Engineer: The target is a bacterial putative pre-16S rRNA nuclease: MTVDFARRRGRVLGVDLGLQRTGLALSDELGLTTRGLDNLVPRSRAEDVAFLVALCREHGVVDVAVGLPLMPRSGDDSPMARRARGFAAALDDALKAAGLDVFVHLVDERGTSKEAAQRLVASDTKKRRRKELIDSEAARLLTEDVLARRR
The starting minibinder is: MSKRERYKRTDRTLRESGKEFRKLAARKARNPGNDPESPMSVEALLKIADAMERIADRYRRMR

Structure prediction before any mutation:
Amino acid sequence: MTVDFARRRGRVLGVDLGLQRTGLALSDELGLTTRGLDNLVPRSRAEDVAFLVALCREHGVVDVAVGLPLMPRSGDDSPMARRARGFAAALDDALKAAGLDVFVHLVDERGTSKEAAQRLVASDTKKRRRKELIDSEAARLLTEDVLARRR
Amino acid sequence: MSKRERYKRTDRTLRESGKEFRKLAARKARNPGNDPESPMSVEALLKIADAMERIADRYRRMR
């Protein structure tokens, strides 16, 4: 299977996995803008995968960016990175079974996405709202990373 | 599109997709080891189908 990033049309879905909240973001069909979506409250791998498959079908998603939180210096998998790899694999299998032409990408998060998201969320945002926005903003940055590869 | 209309569309999508996963599981059960297009086991396919129905049921109850 050969991926041709330069010619893909369709939305990109960004996924920032977390234990309490999973951040989501979606691009437009042309990949010109991105926006945060309501966070997903994680339940089980099967349930979360099922929801994302439906979301991909509903919105014409062609690429999914799953954040990969590697250990900052070593680049080894963290426990959360291991979860992200397993999740991405299960999602890829389910998308194929659904007959959807969607590519799942693991996006290296080291040193940039979460810190950048924290800076972009205004300091005057209330504490609980701030955490929700940081998660969706992190997902938005993952989405933009995949979009940048399309050029 | 209103919030209620989006919920109905998502409910429909989940139920239709769930039926497709159940059909695929049934086809695989009849032809084990002869389906290179889906590496998922019958059990894994049914887990996804069940999950889709549970999510759809939650959307219906939220109305």
């Amino acid at each position: 299977m050969t991926v041709d990033f330069a010619r893909r049309r369709g939305r990109v879905l960004g996924v920032d996995l977390g234990l309490q909240r999973t951040g989501l973001a979606l691009s437009d069909e042309l990949g010109l803008t991105t926006r945060g979506l309501d966070n997903l409250v994680p339940r089980s791998r099967a349930e979360d995968v099922a929801f994302l498959v439906a979301l991909c079908r509903e919105h014409g998603v062609v690429d999914v960016a799953v954040g990969l939180p590697l250990m900052p210096r070593s680049g080894d998998d963290s426990p959360m990175a291991r979860r992200a790899r397993g999740f991405a694999a299960a999602l890829d299998d389910a998308l194929k079974a659904a007959g959807l032409d969607v590519f799942v990408h693991l996006v290296d998060e080291r040193g940039t996405s979460k810190e950048a998201a924290q800076r972009l969320v205004a300091s005057d945002t209330k504490k609980r709202r701030r955490k929700e926005l940081i998660d969706s903003e992190a997902a938005r940055l993952l989405t933009e990373d995949v979009l940048a590869r399309r050029r | 599109m209103s919030k209620r209309e989006r919920y109905k569309r998502t409910d429909r999508t989940l139920r239709e997709s769930g039926k497709e996963f159940r059909k695929l599981a049934a086809r695989k059960a009849r032809n084990p080891g002869n389906d290179p297009e889906s590496p998922m086991s019958v059990e894994a396919l049914l887990k996804i189908a069940d999950a889709m129905e549970r999510i759809a049921d939650r959307y219906r109850r939220m109305r």

Analyst: All structures, and all verdicts on whether binding rises, falls or holds, are computed rather than measured.

Engineer: Would the binder mutations T13→I/M52→F make binding weaker than at the start, or stronger?

Analyst: Stronger, by prediction, so this becomes the reference. In binder helix 1, I13 keeps threonine's contacts with target A54 and R57 and adds E58. In helix 2, F52 covers target A50 and V53 as methionine did, while binder A51 gains target A46. More nonpolar bulk plausibly suits this alanine-rich surface, though neither mutation can be credited alone.

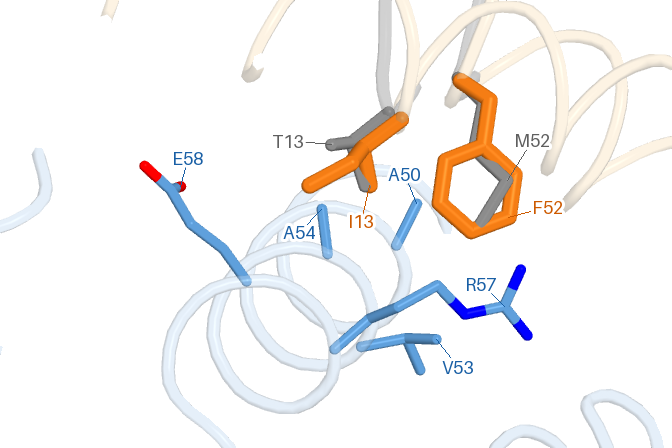
T13→I/M52→F by target A50, V53, A54, R57 and E58, with old side chains gray, new ones orange and target residues blue. Only one of the repeated predictions is pictured each time, with dashes for its possible hydrogen bonds; some don't hold up in repeat predictions, and the text doesn't count them.

Engineer: Describe the predicted consequence of M40→D/A51→Q.

Analyst: Decline, and a large one. The binder's loop residue M40 lay against target D93, and its A51 against target A46 and E47. No reliable pose emerges now. Aspartate may repel D93, and glutamine may crowd a spot that fits alanine.

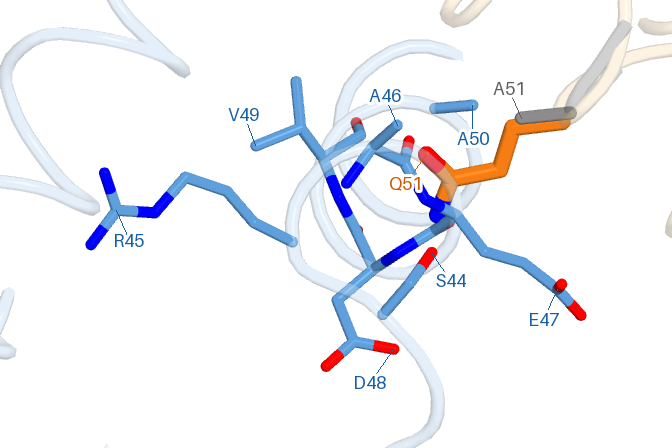
A51→Q laid onto the reference pose, near target A46, E47 and A50.

Engineer: Would R9→V/L14→I/M40→R disrupt binding?

Analyst: Yes, severe disruption is predicted, leaving the binder's placement uncertain. Valine cannot keep binder R9's salt bridge to target E58, a plausible cost. Binder L14 only grazed target A54. Arginine at 40 could in principle pair with target D93, but it does not rescue this combination.

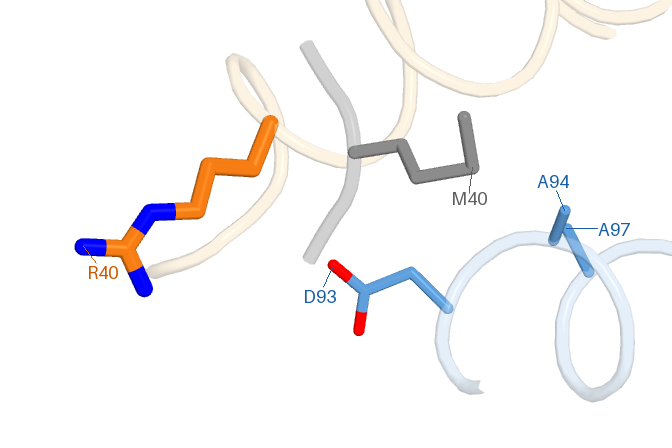
M40→R overlaid on the reference pose, beside target D93, A94 and A97.

Engineer: How would you characterise the impact of S17→T/P39→G on the bound state?

Analyst: It is destabilised in the model. Binder T17 hydrogen-bonds to target R57, which serine only brushed, while G39 loses proline's light contact with target D93. Those contacts hardly explain the decline. Perhaps glycine loosens the loop, or branched threonine strains helix 1.

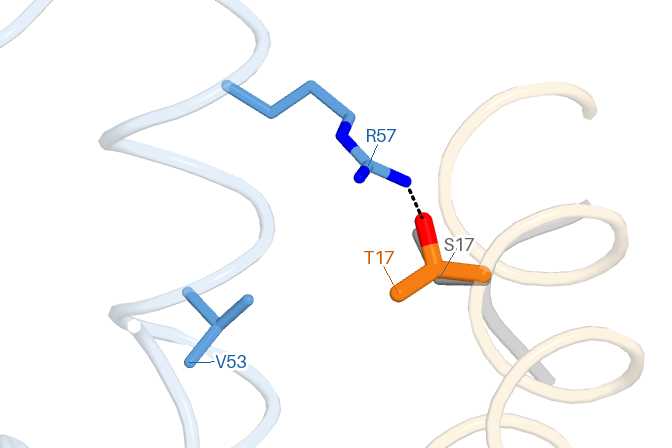
S17→T beside target V53 and R57.

Engineer: Does E20→K/L24→E bind less well than the reference?

Analyst: Yes, far less well by prediction, with no dependable pose. In helix 1, binder E20 formed a salt bridge with target R57, and L24 rested on target A97. Lysine would face a like charge, and glutamate would bring charge to a nonpolar contact.

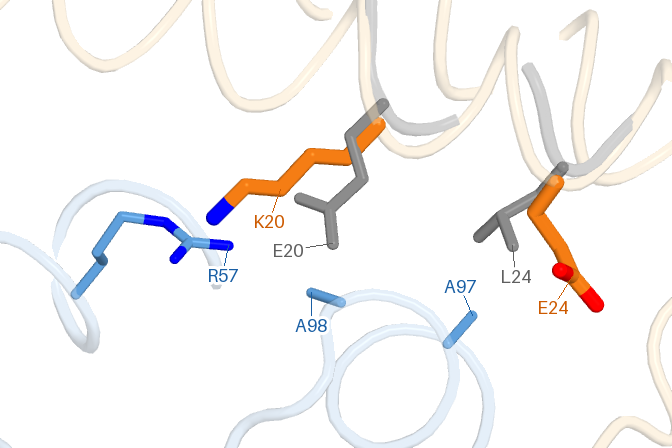
E20→K/L24→E with target R57, A97 and A98.

Engineer: Would T10→L/I55→Y/Y59→R bind more weakly or more strongly?

Analyst: More weakly, the prediction says. Binder L10 trades threonine's hydrogen bond to target E58 for faint contact with A54 and E58. Binder Y55 keeps target E47 and F51 but loses A50, and R59 gives up tyrosine's light touch on target F51. Each loss could contribute.

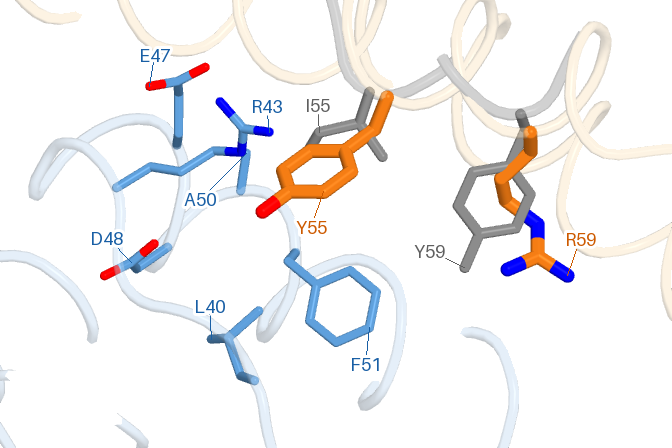
I55→Y/Y59→R near target E47, A50 and F51.

Engineer: Sum up the consequence of I13→Y/L14→Y/E20→D.

Analyst: A steep predicted decline, without a trustworthy complex. Binder I13 fitted against target A54, R57 and E58, with L14 skimming A54, so two tyrosines may be too bulky. The shorter aspartate may also struggle to keep binder E20's salt bridge to target R57.

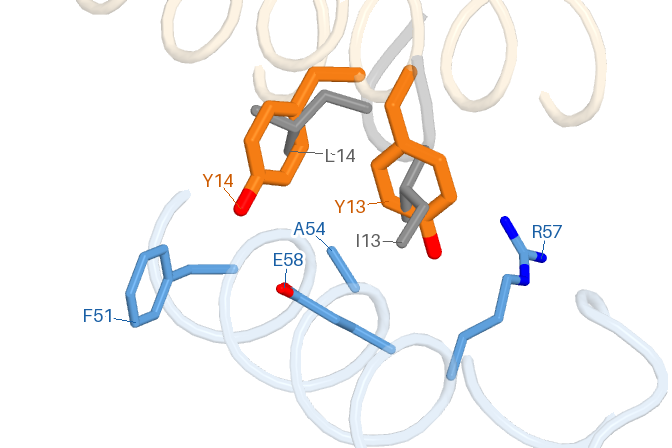
I13→Y/L14→Y by target F51, A54, R57 and E58.

Engineer: Would K3→R/L14→A/I48→M disrupt binding?

Analyst: No, it enhances predicted binding and becomes the reference. In helix 2, M48 keeps isoleucine's contacts with target A46 and V49 and adds A50, perhaps through its longer, flexible chain. Binder R9 now nestles against target E58, and binder K47 against target A46. Neither R3 nor A14 steadily touches the target, which points to M48 without isolating it.

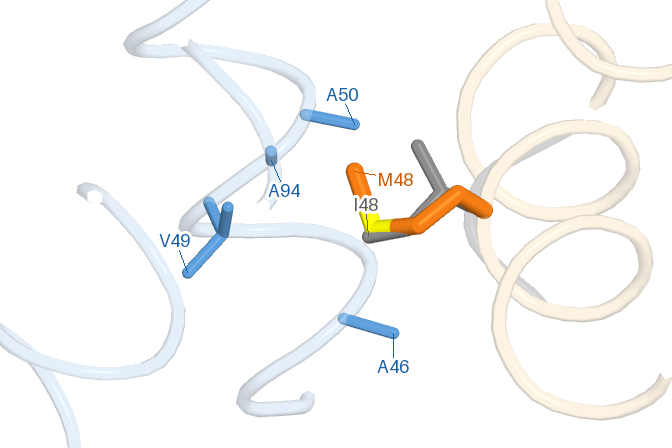
I48→M among target A46, V49, A50 and A94.

Engineer: What does F52→L/Y59→N do to the bound state?

Analyst: It is greatly destabilised in the prediction, and no clear pose remains. Binder F52 covered target A50 and V53, and Y59 leaned on target F51. Removing both rings probably strips too much packing surface from helix 2.

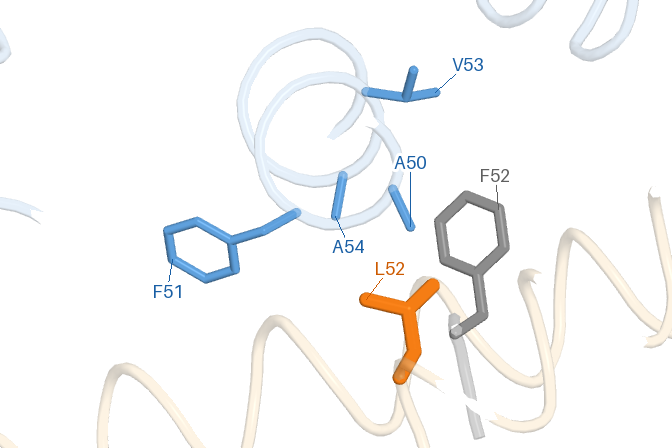
F52→L facing target A50, F51, V53 and A54.

Engineer: Does M40→N/K47→R/A51→P bind less well than the reference?

Analyst: Yes, computed binding is much poorer, and the new contacts are unclear. Binder M40 met target D93, while binder K47 and A51 both met target A46. Proline is the chief suspect, since it would break backbone hydrogen bonding within helix 2.

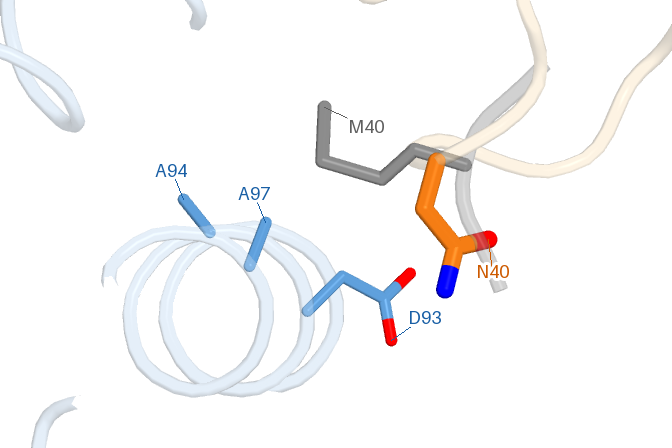
M40→N superimposed on the reference pose, near target D93, A94 and A97.

Engineer: Is L24→F/R58→E a weaker binder or a stronger one?

Analyst: Weaker, as modelled. Binder R58 paired with target E47 despite sitting near the positive target R43; glutamate pairs with R43 instead. But binder F24 only grazes target A97, where leucine sat snugly. Binder R9 also loses its salt bridge, and I55 its contact with target A50. Relieving one repulsion apparently doesn't offset all that.

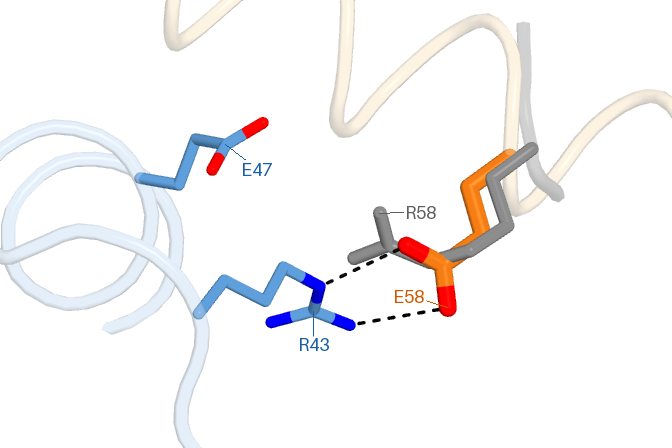
R58→E with target R43 and E47.

Engineer: What is expected from R9→N/F21→N?

Analyst: Decline, a drastic one, with no convincing placement. Binder R9 paired with target E58, and F21 spread over target A94, A97 and A98. Small, polar asparagine seems a poor substitute for either the charge or the ring.

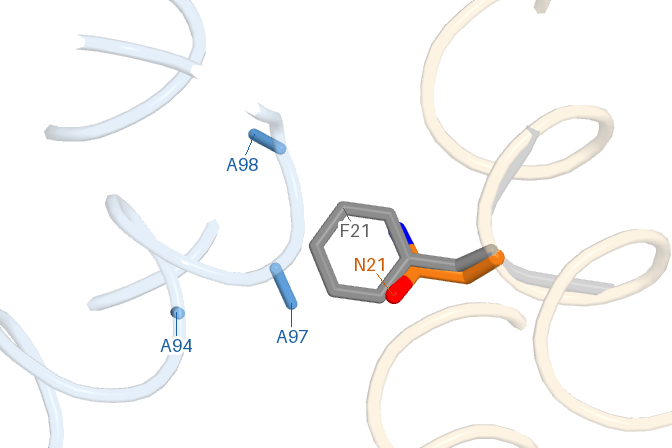
F21→N laid onto the reference pose, by target A94, A97 and A98.

Engineer: Would L45→I/R58→H disrupt binding?

Analyst: No, predicted binding looks undisturbed, and the reference stays. Binder I45 drops a marginal contact with target A97. H58 loses the salt bridge to target E47 but also the like-charge encounter with R43, which may even out. Elsewhere, binder T10 and R54 gain packing against target F51 and E47 respectively, while I55 loses target A50.

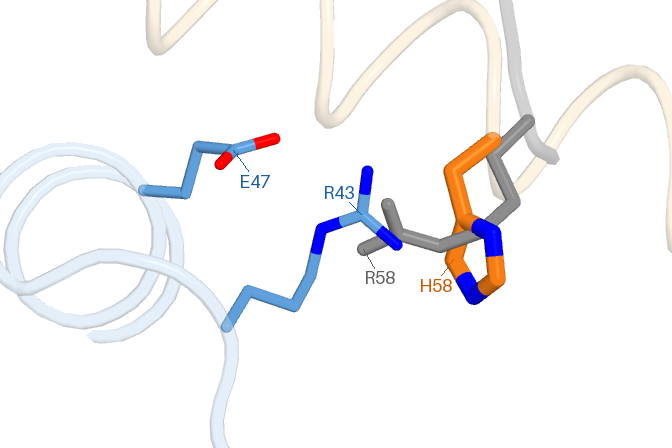
R58→H beside target R43 and E47.

Engineer: How would you characterise the bound state after I13→T/L45→Q/A51→K?

Analyst: Strongly destabilised, by prediction, with its geometry unresolved. Binder position 13, facing target A54, R57 and E58, reverts to a threonine the starting design accommodated, so the other mutations probably contribute. Q45 puts a polar group near target A97, and K51 may be too large against target A46 and E47.

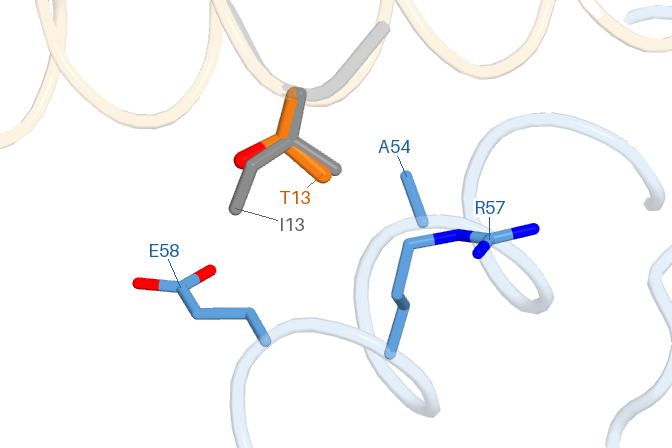
I13→T overlaid on the reference pose, near target A54, R57 and E58.

Engineer: Does S17→G/M40→L bind less well?

Analyst: Yes, much less well in the model, which cannot place it reliably. Glycine removes binder S17's hydrogen bond to target R57 and may weaken helix 1. Leucine stays nonpolar but may not reproduce methionine's fit against target D93. This round cannot separate the two.

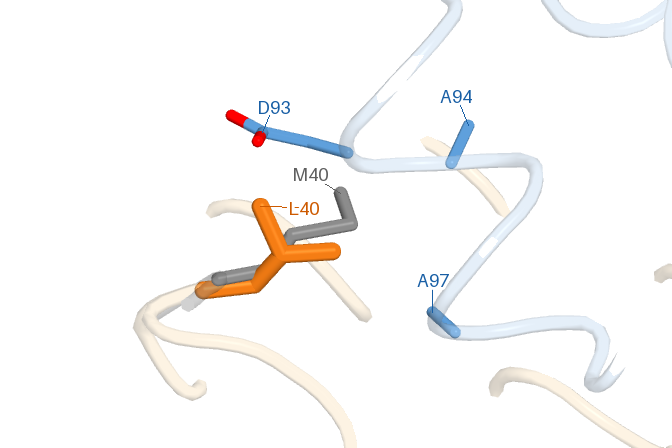
M40→L set on the reference pose, by target D93, A94 and A97.

Engineer: Would L24→M/I55→V be weaker or stronger?

Analyst: Probably neither; predicted binding is roughly equal, so the reference is kept. Binder M24 still rests on target A97, and V55 on target E47, A50 and F51. Both sites seem to tolerate modest nonpolar swaps.

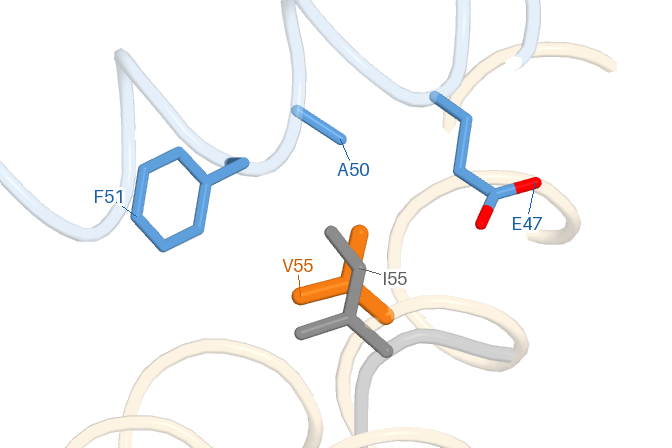
I55→V against target E47, A50 and F51.

Engineer: Briefly, what is the consequence of P39→Y/F52→W/Y59→F?

Analyst: A large computed decline, with no settled pose. Binder P39 lay against target D93, F52 against target A50 and V53, and Y59 against target F51. Tyrosine may reshape the loop and tryptophan may overfill its site, while F59 sheds only a hydroxyl.

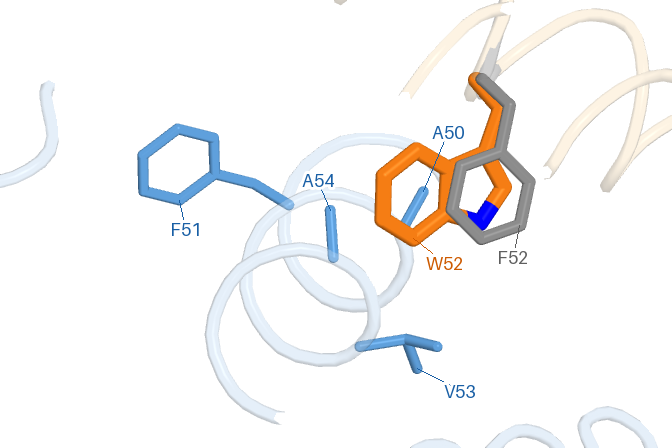
F52→W by target A50, F51, V53 and A54.

Engineer: Which design comes out best overall?

Analyst: The one carrying K3→R/T13→I/L14→A/I48→M/M52→F. Its interface is confidently modelled, and it is predicted to bind better than the start: MSRRERYKRTDRIARESGKEFRKLAARKARNPGNDPESPMSVEALLKMADAFERIADRYRRMR

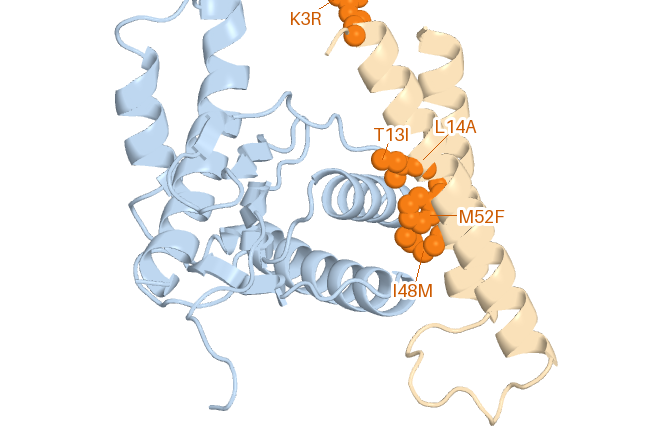
The final complex, with the target pale blue, the binder pale orange and side chains changed from the start as orange spheres.

Engineer: What does this target want from a binder?

Analyst: The predictions favor well-sized nonpolar side chains over its alanine-rich helices. Binder I13 covers target A54, M48 and F52 span target A46, V49, A50 and V53, and F21 covers target A94, A97 and A98. Leucine or methionine serves at binder position 24, and isoleucine or valine at 55, which joins Y59 on target F51.

Around that core, they favor complementary polar partners: binder R9 for target E58, binder S17 and E20 for target R57, and binder R54 for target E47. Binder R58 looks more negotiable. They also favor keeping binder A51 small, and loop residues P39 and M40 against target D93.

They disfavor glycine or proline within the helices, polar replacements for the aromatic contacts, a positive charge facing target R57, and bigger rings at binder positions 13, 24, 52 and 55. Since every round combines mutations, each of these preferences remains an inference.